# A Nanobody Interface with a Sphingomonadales DNA-Binding Protein

The starting design was a 123-residue nanobody (VHH), modelled with its CDR3 lying along a short strand and the neighbouring helices of its target, a DNA-binding protein from Sphingomonadales. All structures and changes in binding described here were computed, and none was confirmed by measurement.

Target sequence, possibly a single domain of the protein: MSTQRLTQVEPAVVNKMAAMLKSQKPEVIQNHFGIGLNTWVKLREGKAIRHSVAVRLLQRLQKDELI

Starting binder sequence: EVQLVESGGGLVKPGGSLRLSCAASGRTFGIATMAWFRQAPGKEREFVSAIRYDGSTDYADSVKGRFTISRDNAKNSLYLQMNSLRAEDTAVYYCAASFLISGDGYDESDFYWGQGTLVTVSS

Modelled complex:
Amino acid sequence: MSTQRLTQVEPAVVNKMAAMLKSQKPEVIQNHFGIGLNTWVKLREGKAIRHSVAVRLLQRLQKDELI
Amino acid sequence: EVQLVESGGGLVKPGGSLRLSCAASGRTFGIATMAWFRQAPGKEREFVSAIRYDGSTDYADSVKGRFTISRDNAKNSLYLQMNSLRAEDTAVYYCAASFLISGDGYDESDFYWGQGTLVTVSS
Repeated sequence: MSTQRLTQVEPAVVNKMAAMLKSQKPEVIQNHFGIGLNTWVKLREGKAIRHSVAVRLLQRLQKDELI
Repeated sequence: EVQLVESGGGLVKPGGSLRLSCAASGRTFGIATMAWFRQAPGKEREFVSAIRYDGSTDYADSVKGRFTISRDNAKNSLYLQMNSLRAEDTAVYYCAASFLISGDGYDESDFYWGQGTLVTVSS
């Protein structure tokens, strides 16, 4: 397993996530989205993240009816 | 859930035109990349065109200059205007949507898919 597949989440999705947060403290981000601060920073910067993380995030956002 | 329903397929002669439509449902149609793919009999599904949330577009070389993708976010609709049709354009055309961007092109596993609409270009 030498290569992890990376993908970028659509910037418009990330912008919608940012608008939902009352604060960007790690515990708030984890509670709303189930991701860590490092992942959140990558998302806000438009950087690719691990594909499995992106899929899990999208599934959570759909379950919560946010997208 | 994102739900996609294509329409507008049919029989057309070479050189003709056809406009495909895709009705999309879902909470945030306008933040996804929307795309058309097609699959000819006995061939793998191939990318045709995409339009991103910011309105930028991409086209396969085989259709560039003949096909135009557009969308109307107010109507949650995606369109493909197909001009100068050729026999090799015969295929089932699929509407697709993704919230992910691949650096290597358009990864089919990241898309939600419609059922397809058949386009036949024949004399």

Residues are numbered sequentially along each chain, without an antibody numbering scheme. In the binder's CDR3, Phe99 and Ile101 formed main-chain hydrogen bonds with target Glu10 and Gln8, while Phe99 and Leu100 covered a nonpolar surface around target Leu58. Binder Asp107, Asp110 and Tyr112 met the polar target residues Arg5, His51 and Gln62. CDR1 reached from target Glu10 to the C-terminal Ile67, and CDR2 touched target Ala12. Each mutant was compared with the parent sequence, meaning the best design at that point.

## The nonpolar surface and its rim

The first mutation, I31M, changed a CDR1 isoleucine that rested against target Ala12, Val13 and Ile67. With I31M in place, predicted binding rose. Met31 touched the same residues, so the contacts offered no clear explanation, although a longer, unbranched side chain may have adapted better to this surface. I31M was carried forward into the parent sequence.

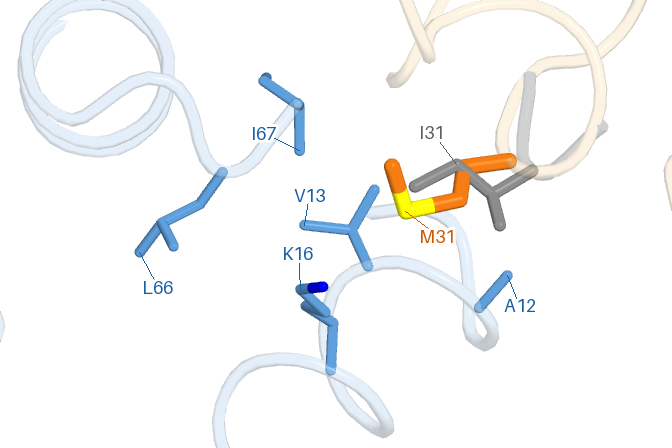
I31M beside target Ala12, Val13, Lys16 and Ile67, with the old side chain in gray, the new one in orange and target residues in blue. Only one of the repeated predictions is pictured each time, with dashes for its possible hydrogen bonds; the text follows the consensus of the predictions, so the two can differ.

L100I altered the CDR3 leucine that lay against target Thr7, Val9 and Leu58. For this mutant, the computed strength of binding shrank, and the parent sequence was kept. Ile100 still met target Thr7 and Val9 but no longer reached Leu58. Moving the branch point toward the backbone probably withdrew bulk from where the target helix could use it.

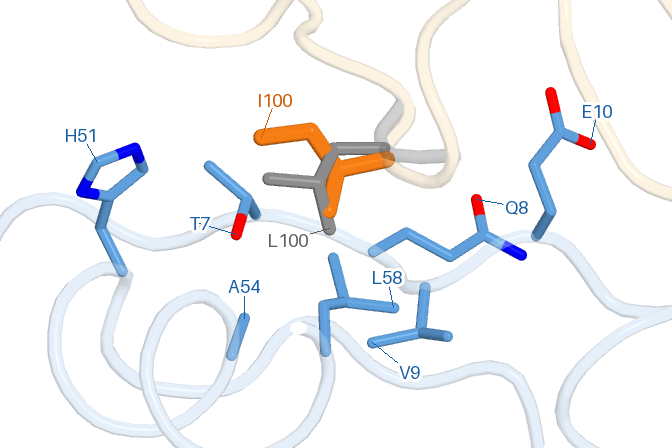
L100I with nearby target residues, including Thr7, Val9 and Leu58.

At the end of CDR3, Y112N replaced a tyrosine that both leaned on target Gln62 and hydrogen-bonded to it. For binding to the target, Y112N was predicted to be harmful. Asn112 only grazed the glutamine. Asparagine can form hydrogen bonds, but it apparently lacked the reach and broad ring face of tyrosine, which was retained.

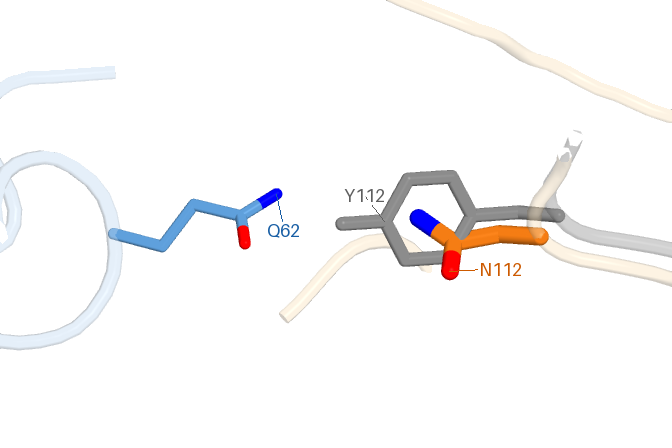
Y112N next to target Gln62.

## Around target Glu10 and the adjoining strand

A32N introduced an amide at a CDR1 alanine that made only marginal contact with target Glu10. With A32N in place, the binder was expected to bind much more weakly, and the mutation was dropped. Asn32 had equally little contact with the glutamate, leaving the loss unexplained by the interface. A small residue may be needed here to preserve the shape of CDR1.

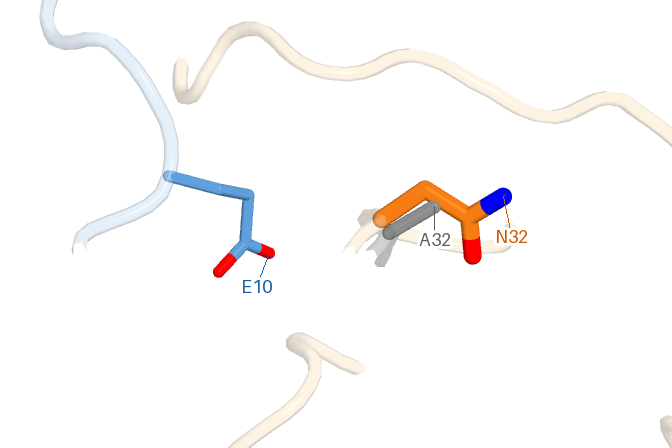
A32N near target Glu10.

Binder Ile101, changed in I101L, hydrogen-bonded through its backbone to target Thr7 and Gln8 and packed against Gln8 and Glu10. The model indicated impaired binding for I101L, so isoleucine stayed. Leu101 preserved all of these interactions. The cause may lie in a finer difference of fit, or in leucine's weaker preference for an extended backbone.

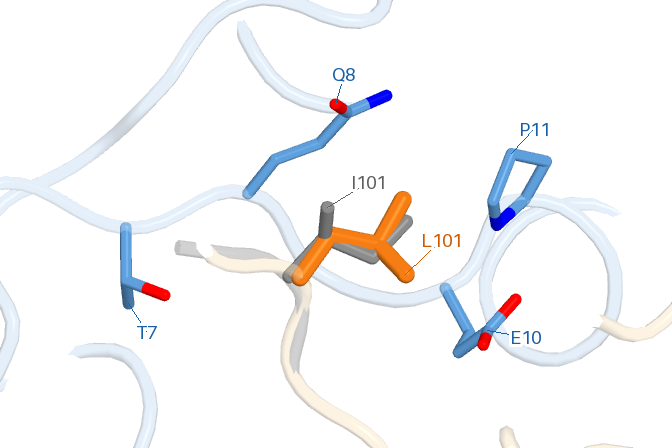
I101L alongside target Thr7, Gln8, Glu10 and Pro11.

A32H placed an imidazole ring at binder Ala32, on the fringe of target Glu10. With this mutation, modelled binding fell steeply, and the parent sequence stood. His32 hardly engaged the glutamate. Elsewhere, binder Tyr53 and Asp107 gained packing against target Glu10 and Arg5, respectively, while binder Arg27 lost its hydrogen bond and packing with target Glu65. Together with A32N, this suggested that larger residues here disturb the seating of the loops.

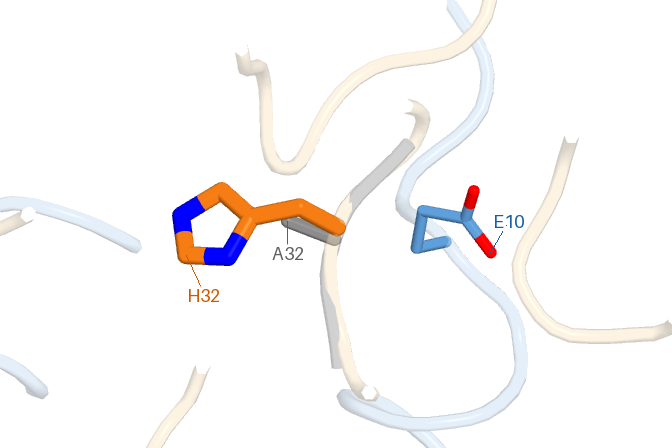
A32H near target Glu10.

L100K put a lysine where binder Leu100 contacted target Thr7, Val9 and Leu58. The predicted strength of binding shrank drastically, and the mutant was set aside. It could not be placed reliably on the target, so no new contacts could be assigned. Burying a charge against a largely nonpolar patch was the likely cost.

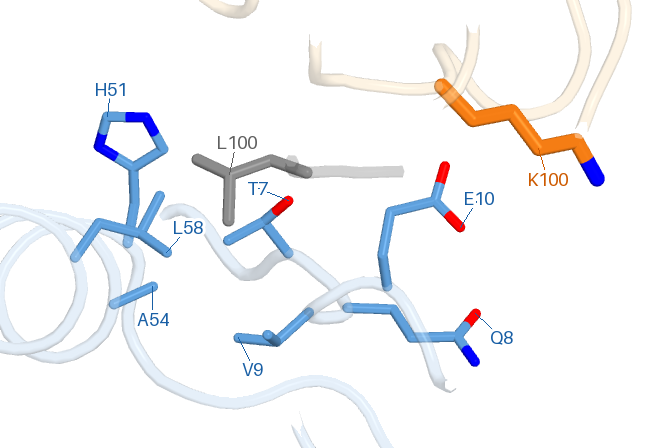
L100K, laid onto the pose of the parent sequence, among target residues including Thr7, Val9 and Leu58.

I101V removed a methyl group from the binder isoleucine that paired with the target strand and lay against Gln8 and Glu10. In the calculations, I101V was detrimental to binding and was not adopted. Val101 kept the same hydrogen bonds and packing partners, which therefore did not explain the result. Since valine retains isoleucine's β-branch and leucine its volume, the position seemed to favor both properties together.

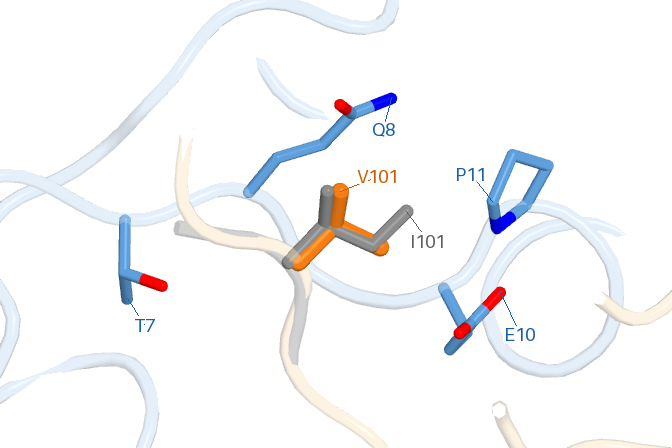
I101V alongside target Thr7, Gln8, Glu10 and Pro11.

## CDR3 against the target helices

F99M replaced the binder phenylalanine whose ring sat against target Val13, Leu58 and Ile67 and whose backbone bonded to that of target Glu10. Carrying F99M, the binder was predicted to bind far less well, and phenylalanine was kept. Met99 maintained the hydrogen bond and the same neighbours. Presumably a flexible chain filled this site less completely than a rigid, flat ring.

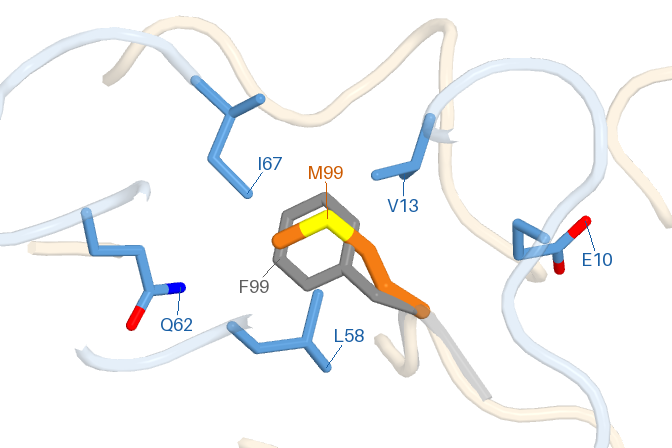
F99M among target Glu10, Val13, Leu58, Gln62 and Ile67.

D110Q neutralized and lengthened binder Asp110, which formed a salt bridge with target Arg5 and a hydrogen bond with target His51. The prediction for D110Q was severely impaired binding, leaving the parent sequence unchanged. Gln110 made neither interaction and merely brushed target Thr7. The short, negatively charged side chain appeared well matched to this basic corner of the target.

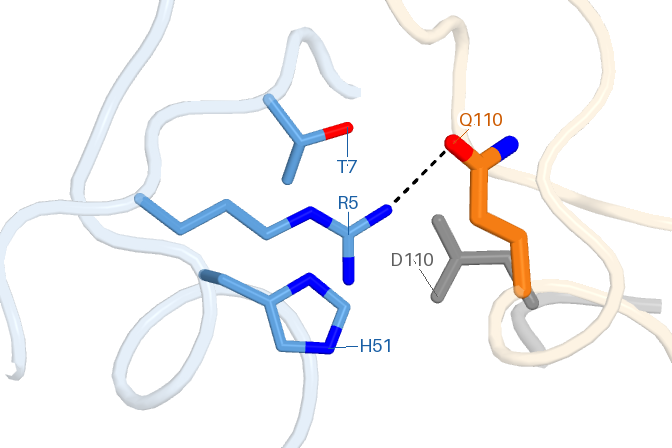
D110Q with target Arg5, Thr7 and His51.

F99G removed the binder side chain that spanned target Val13, Leu58 and Ile67. With glycine in place, computed binding dropped sharply, and the mutant was discarded. No dependable model of the complex emerged. Glycine probably left the nonpolar site uncovered and may also have loosened the backbone that paired with the target.

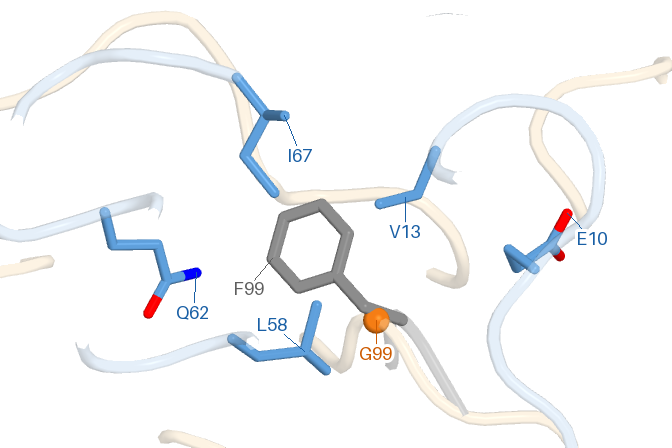
F99G with target Glu10, Val13, Leu58, Gln62 and Ile67.

In F99H, a smaller, polar ring took the place of binder Phe99 against target Val13, Leu58 and Ile67. For this mutant, the expected strength of binding diminished greatly, and Phe99 again remained. His99 kept those partners and the main-chain bond, while a backbone hydrogen bond to target Glu10 was lost at binder Thr33 and gained at binder Tyr53. Taken with methionine and glycine, histidine suggested that the site favored a ring both large and nonpolar.

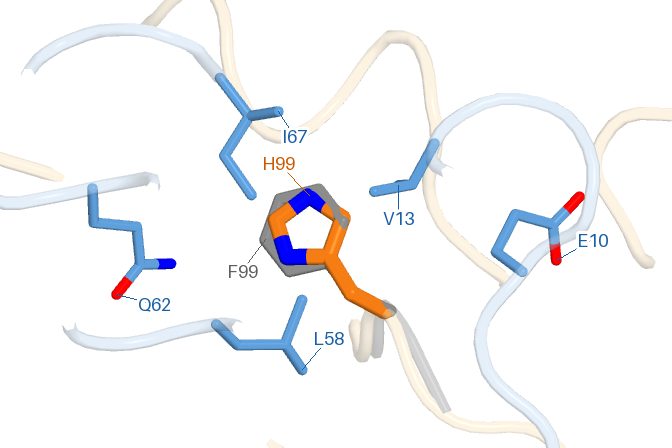
F99H among target Glu10, Val13, Leu58, Gln62 and Ile67.

D110H substituted histidine for the binder aspartate linking target Arg5 and His51. For modelled binding, D110H was very damaging and was not retained. His110 rested against target His51 without the salt bridge or hydrogen bond, and binder Ser109 acquired a hydrogen bond to target Arg5. As with glutamine, loss of the carboxylate was the probable cause, and the new contacts seemed unable to compensate.

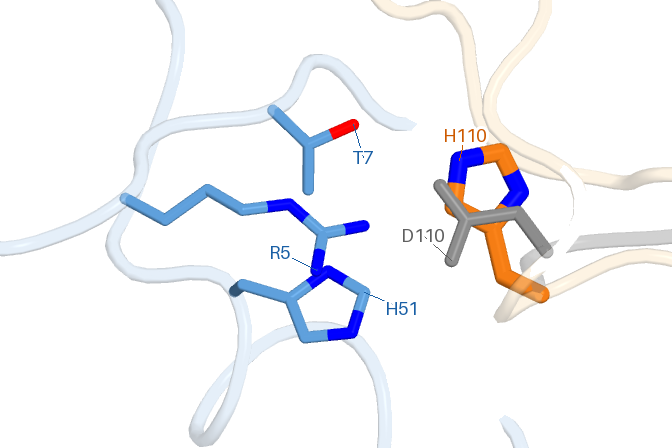
D110H with target Arg5, Thr7 and His51.

## Polar positions facing target Glu10

S98K introduced a long, positively charged side chain at a CDR3 serine that scarcely reached target Glu10. With S98K, the binder was expected to hold the target much less tightly, so serine was kept. Lys98 remained at the margin of the glutamate and formed no salt bridge. The contacts gave no reason for the loss, though crowding at the base of CDR3 was a possibility.

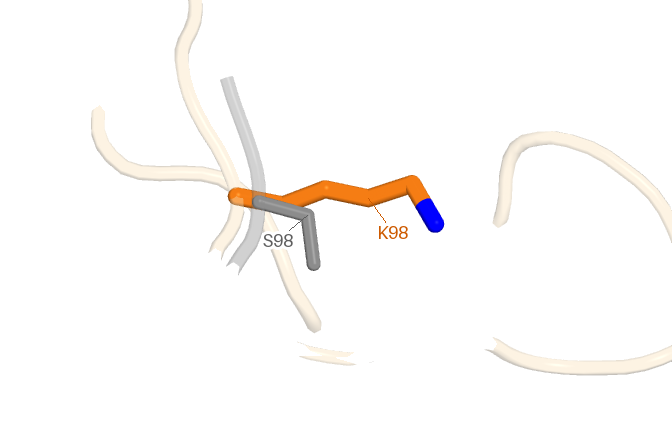
S98K, with no target residue close enough to be drawn.

S98N placed a neutral amide at the same binder serine, with its glancing contact to target Glu10. The model returned greatly weakened binding, and the parent sequence was retained. Asn98 was similarly peripheral, and binder Arg27 no longer packed against target Glu65. Because charged and neutral replacements both fared poorly, limited room within the binder seemed a better explanation than charge.

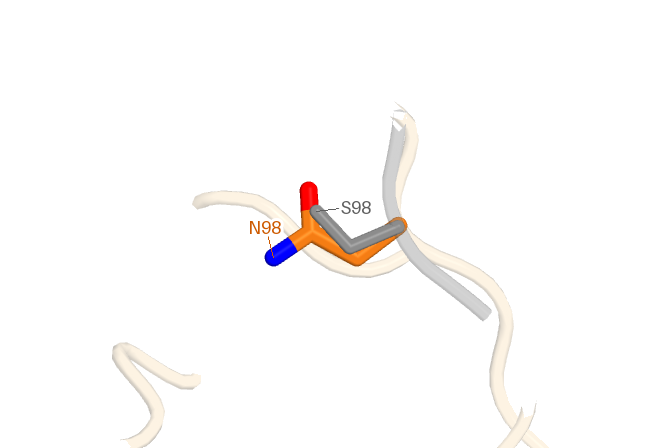
S98N, with no target residue within drawing distance.

T33N changed the CDR1 threonine that hydrogen-bonded to target Glu10 through both backbone and side chain. With T33N in place, predicted binding fell a long way, and the mutation was rejected. Asn33 bonded to the glutamate through its side chain and packed against it, and binder Tyr53 also gained packing there, but the backbone bond disappeared. Threonine's compact geometry probably let its hydroxyl and main chain engage the glutamate together.

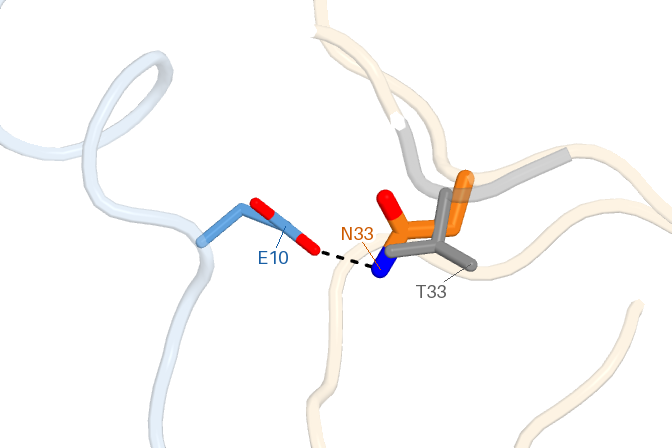
T33N beside target Glu10.

## The target's N-terminal stretch, from Arg5 to Ala12

D107Y exchanged a CDR3 aspartate, salt-bridged to target Arg5, for tyrosine. For the D107Y mutant, the computed strength of binding grew. Tyr107 lay against the arginine, and binder Ser102 gained hydrogen bonds to target Arg5 and Thr7. Aromatic rings pack well against arginine, and with binder Asp110 still supplying a countercharge, these interactions may have outweighed the lost salt bridge. D107Y joined I31M in the parent sequence.

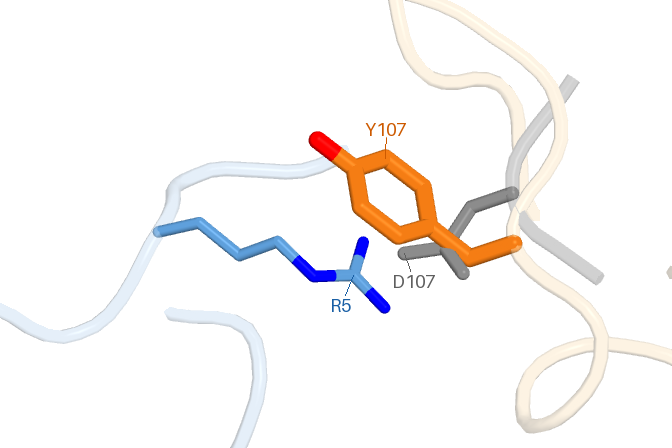
D107Y beside target Arg5.

In CDR2, Y53M replaced a tyrosine that rested on target Ala12. For binding to the target, Y53M was predicted to be beneficial. Met53 only skimmed target Glu10 and Ala12, so added contact could not account for the gain. Removing the bulky ring may have eased the fit of the neighbouring loops. The parent sequence became I31M+Y53M+D107Y.

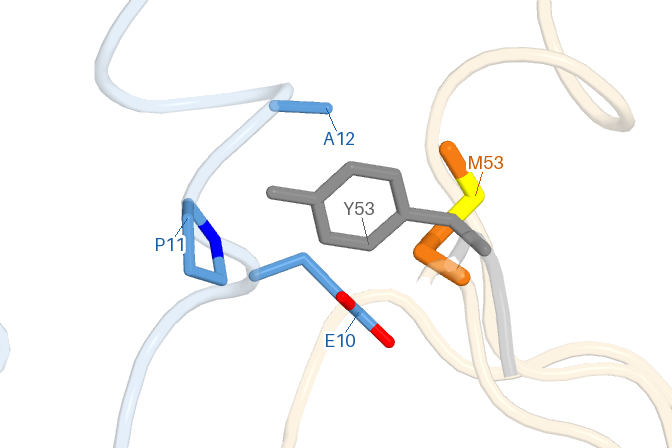
Y53M near target Glu10, Pro11 and Ala12.

L100S set a small hydroxyl side chain where binder Leu100 covered target Thr7, Val9 and Leu58. With L100S in place, the binder was expected to bind less well, and leucine was retained. Ser100 made only faint contact with the target from Thr7 to Glu10 and at Leu58. Hydrogen bonds to target Thr7 from binder Ser102 and the Ile101 backbone were lost, as was that from binder Asp110 to target His51. Leucine thus appeared both to cover the nonpolar patch and to steady the polar contacts around it.

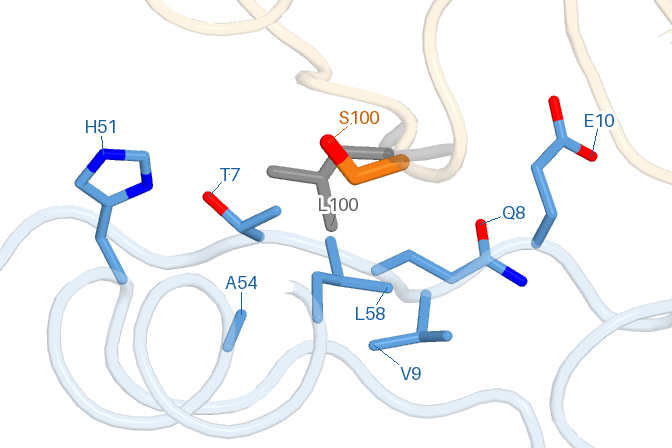
L100S among target residues including Thr7, Val9, His51 and Leu58.

## The interface as a whole

The best design overall was I31M+Y53M+D107Y, which was predicted to bind far better than the starting design and had a confidently modelled interface.

Final binder sequence: EVQLVESGGGLVKPGGSLRLSCAASGRTFGMATMAWFRQAPGKEREFVSAIRMDGSTDYADSVKGRFTISRDNAKNSLYLQMNSLRAEDTAVYYCAASFLISGDGYYESDFYWGQGTLVTVSS

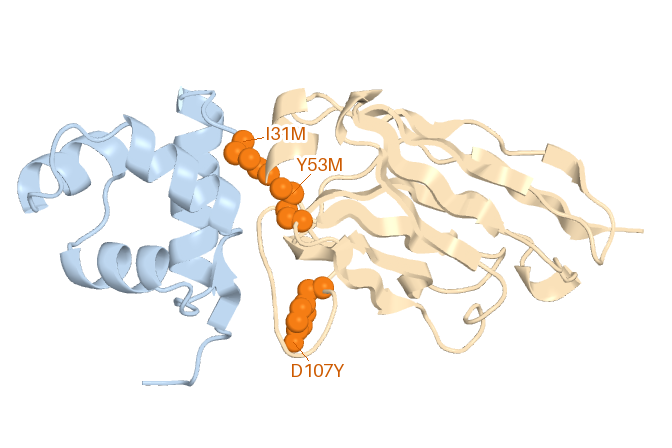
The final complex, with the target in pale blue, the binder in pale orange and the side chains that differ from the start as orange spheres.

The predictions favored a binder whose CDR3 paired with the target backbone at Gln8 and Glu10 while presenting closely fitted nonpolar side chains. These were a large aromatic ring at binder position 99 for target Val13, Leu58 and Ile67, a leucine at 100 reaching target Leu58, and an isoleucine at 101. The preferred polar anchors on the binder were Thr33 for target Glu10, the Asp110 carboxylate for target Arg5 and His51, and the long Tyr112 side chain for target Gln62.

Predicted gains lay around this core, with methionine at binder positions 31 and 53 and a tyrosine at 107 against target Arg5. The calculations argued against enlarging binder Ala32 or Ser98, placing polar or charged residues at 99 or 100, or removing the charge at 110. They also disfavored conservative exchanges at binder positions 99 to 101, where side-chain shape appeared to matter even when the contacting partners stayed the same.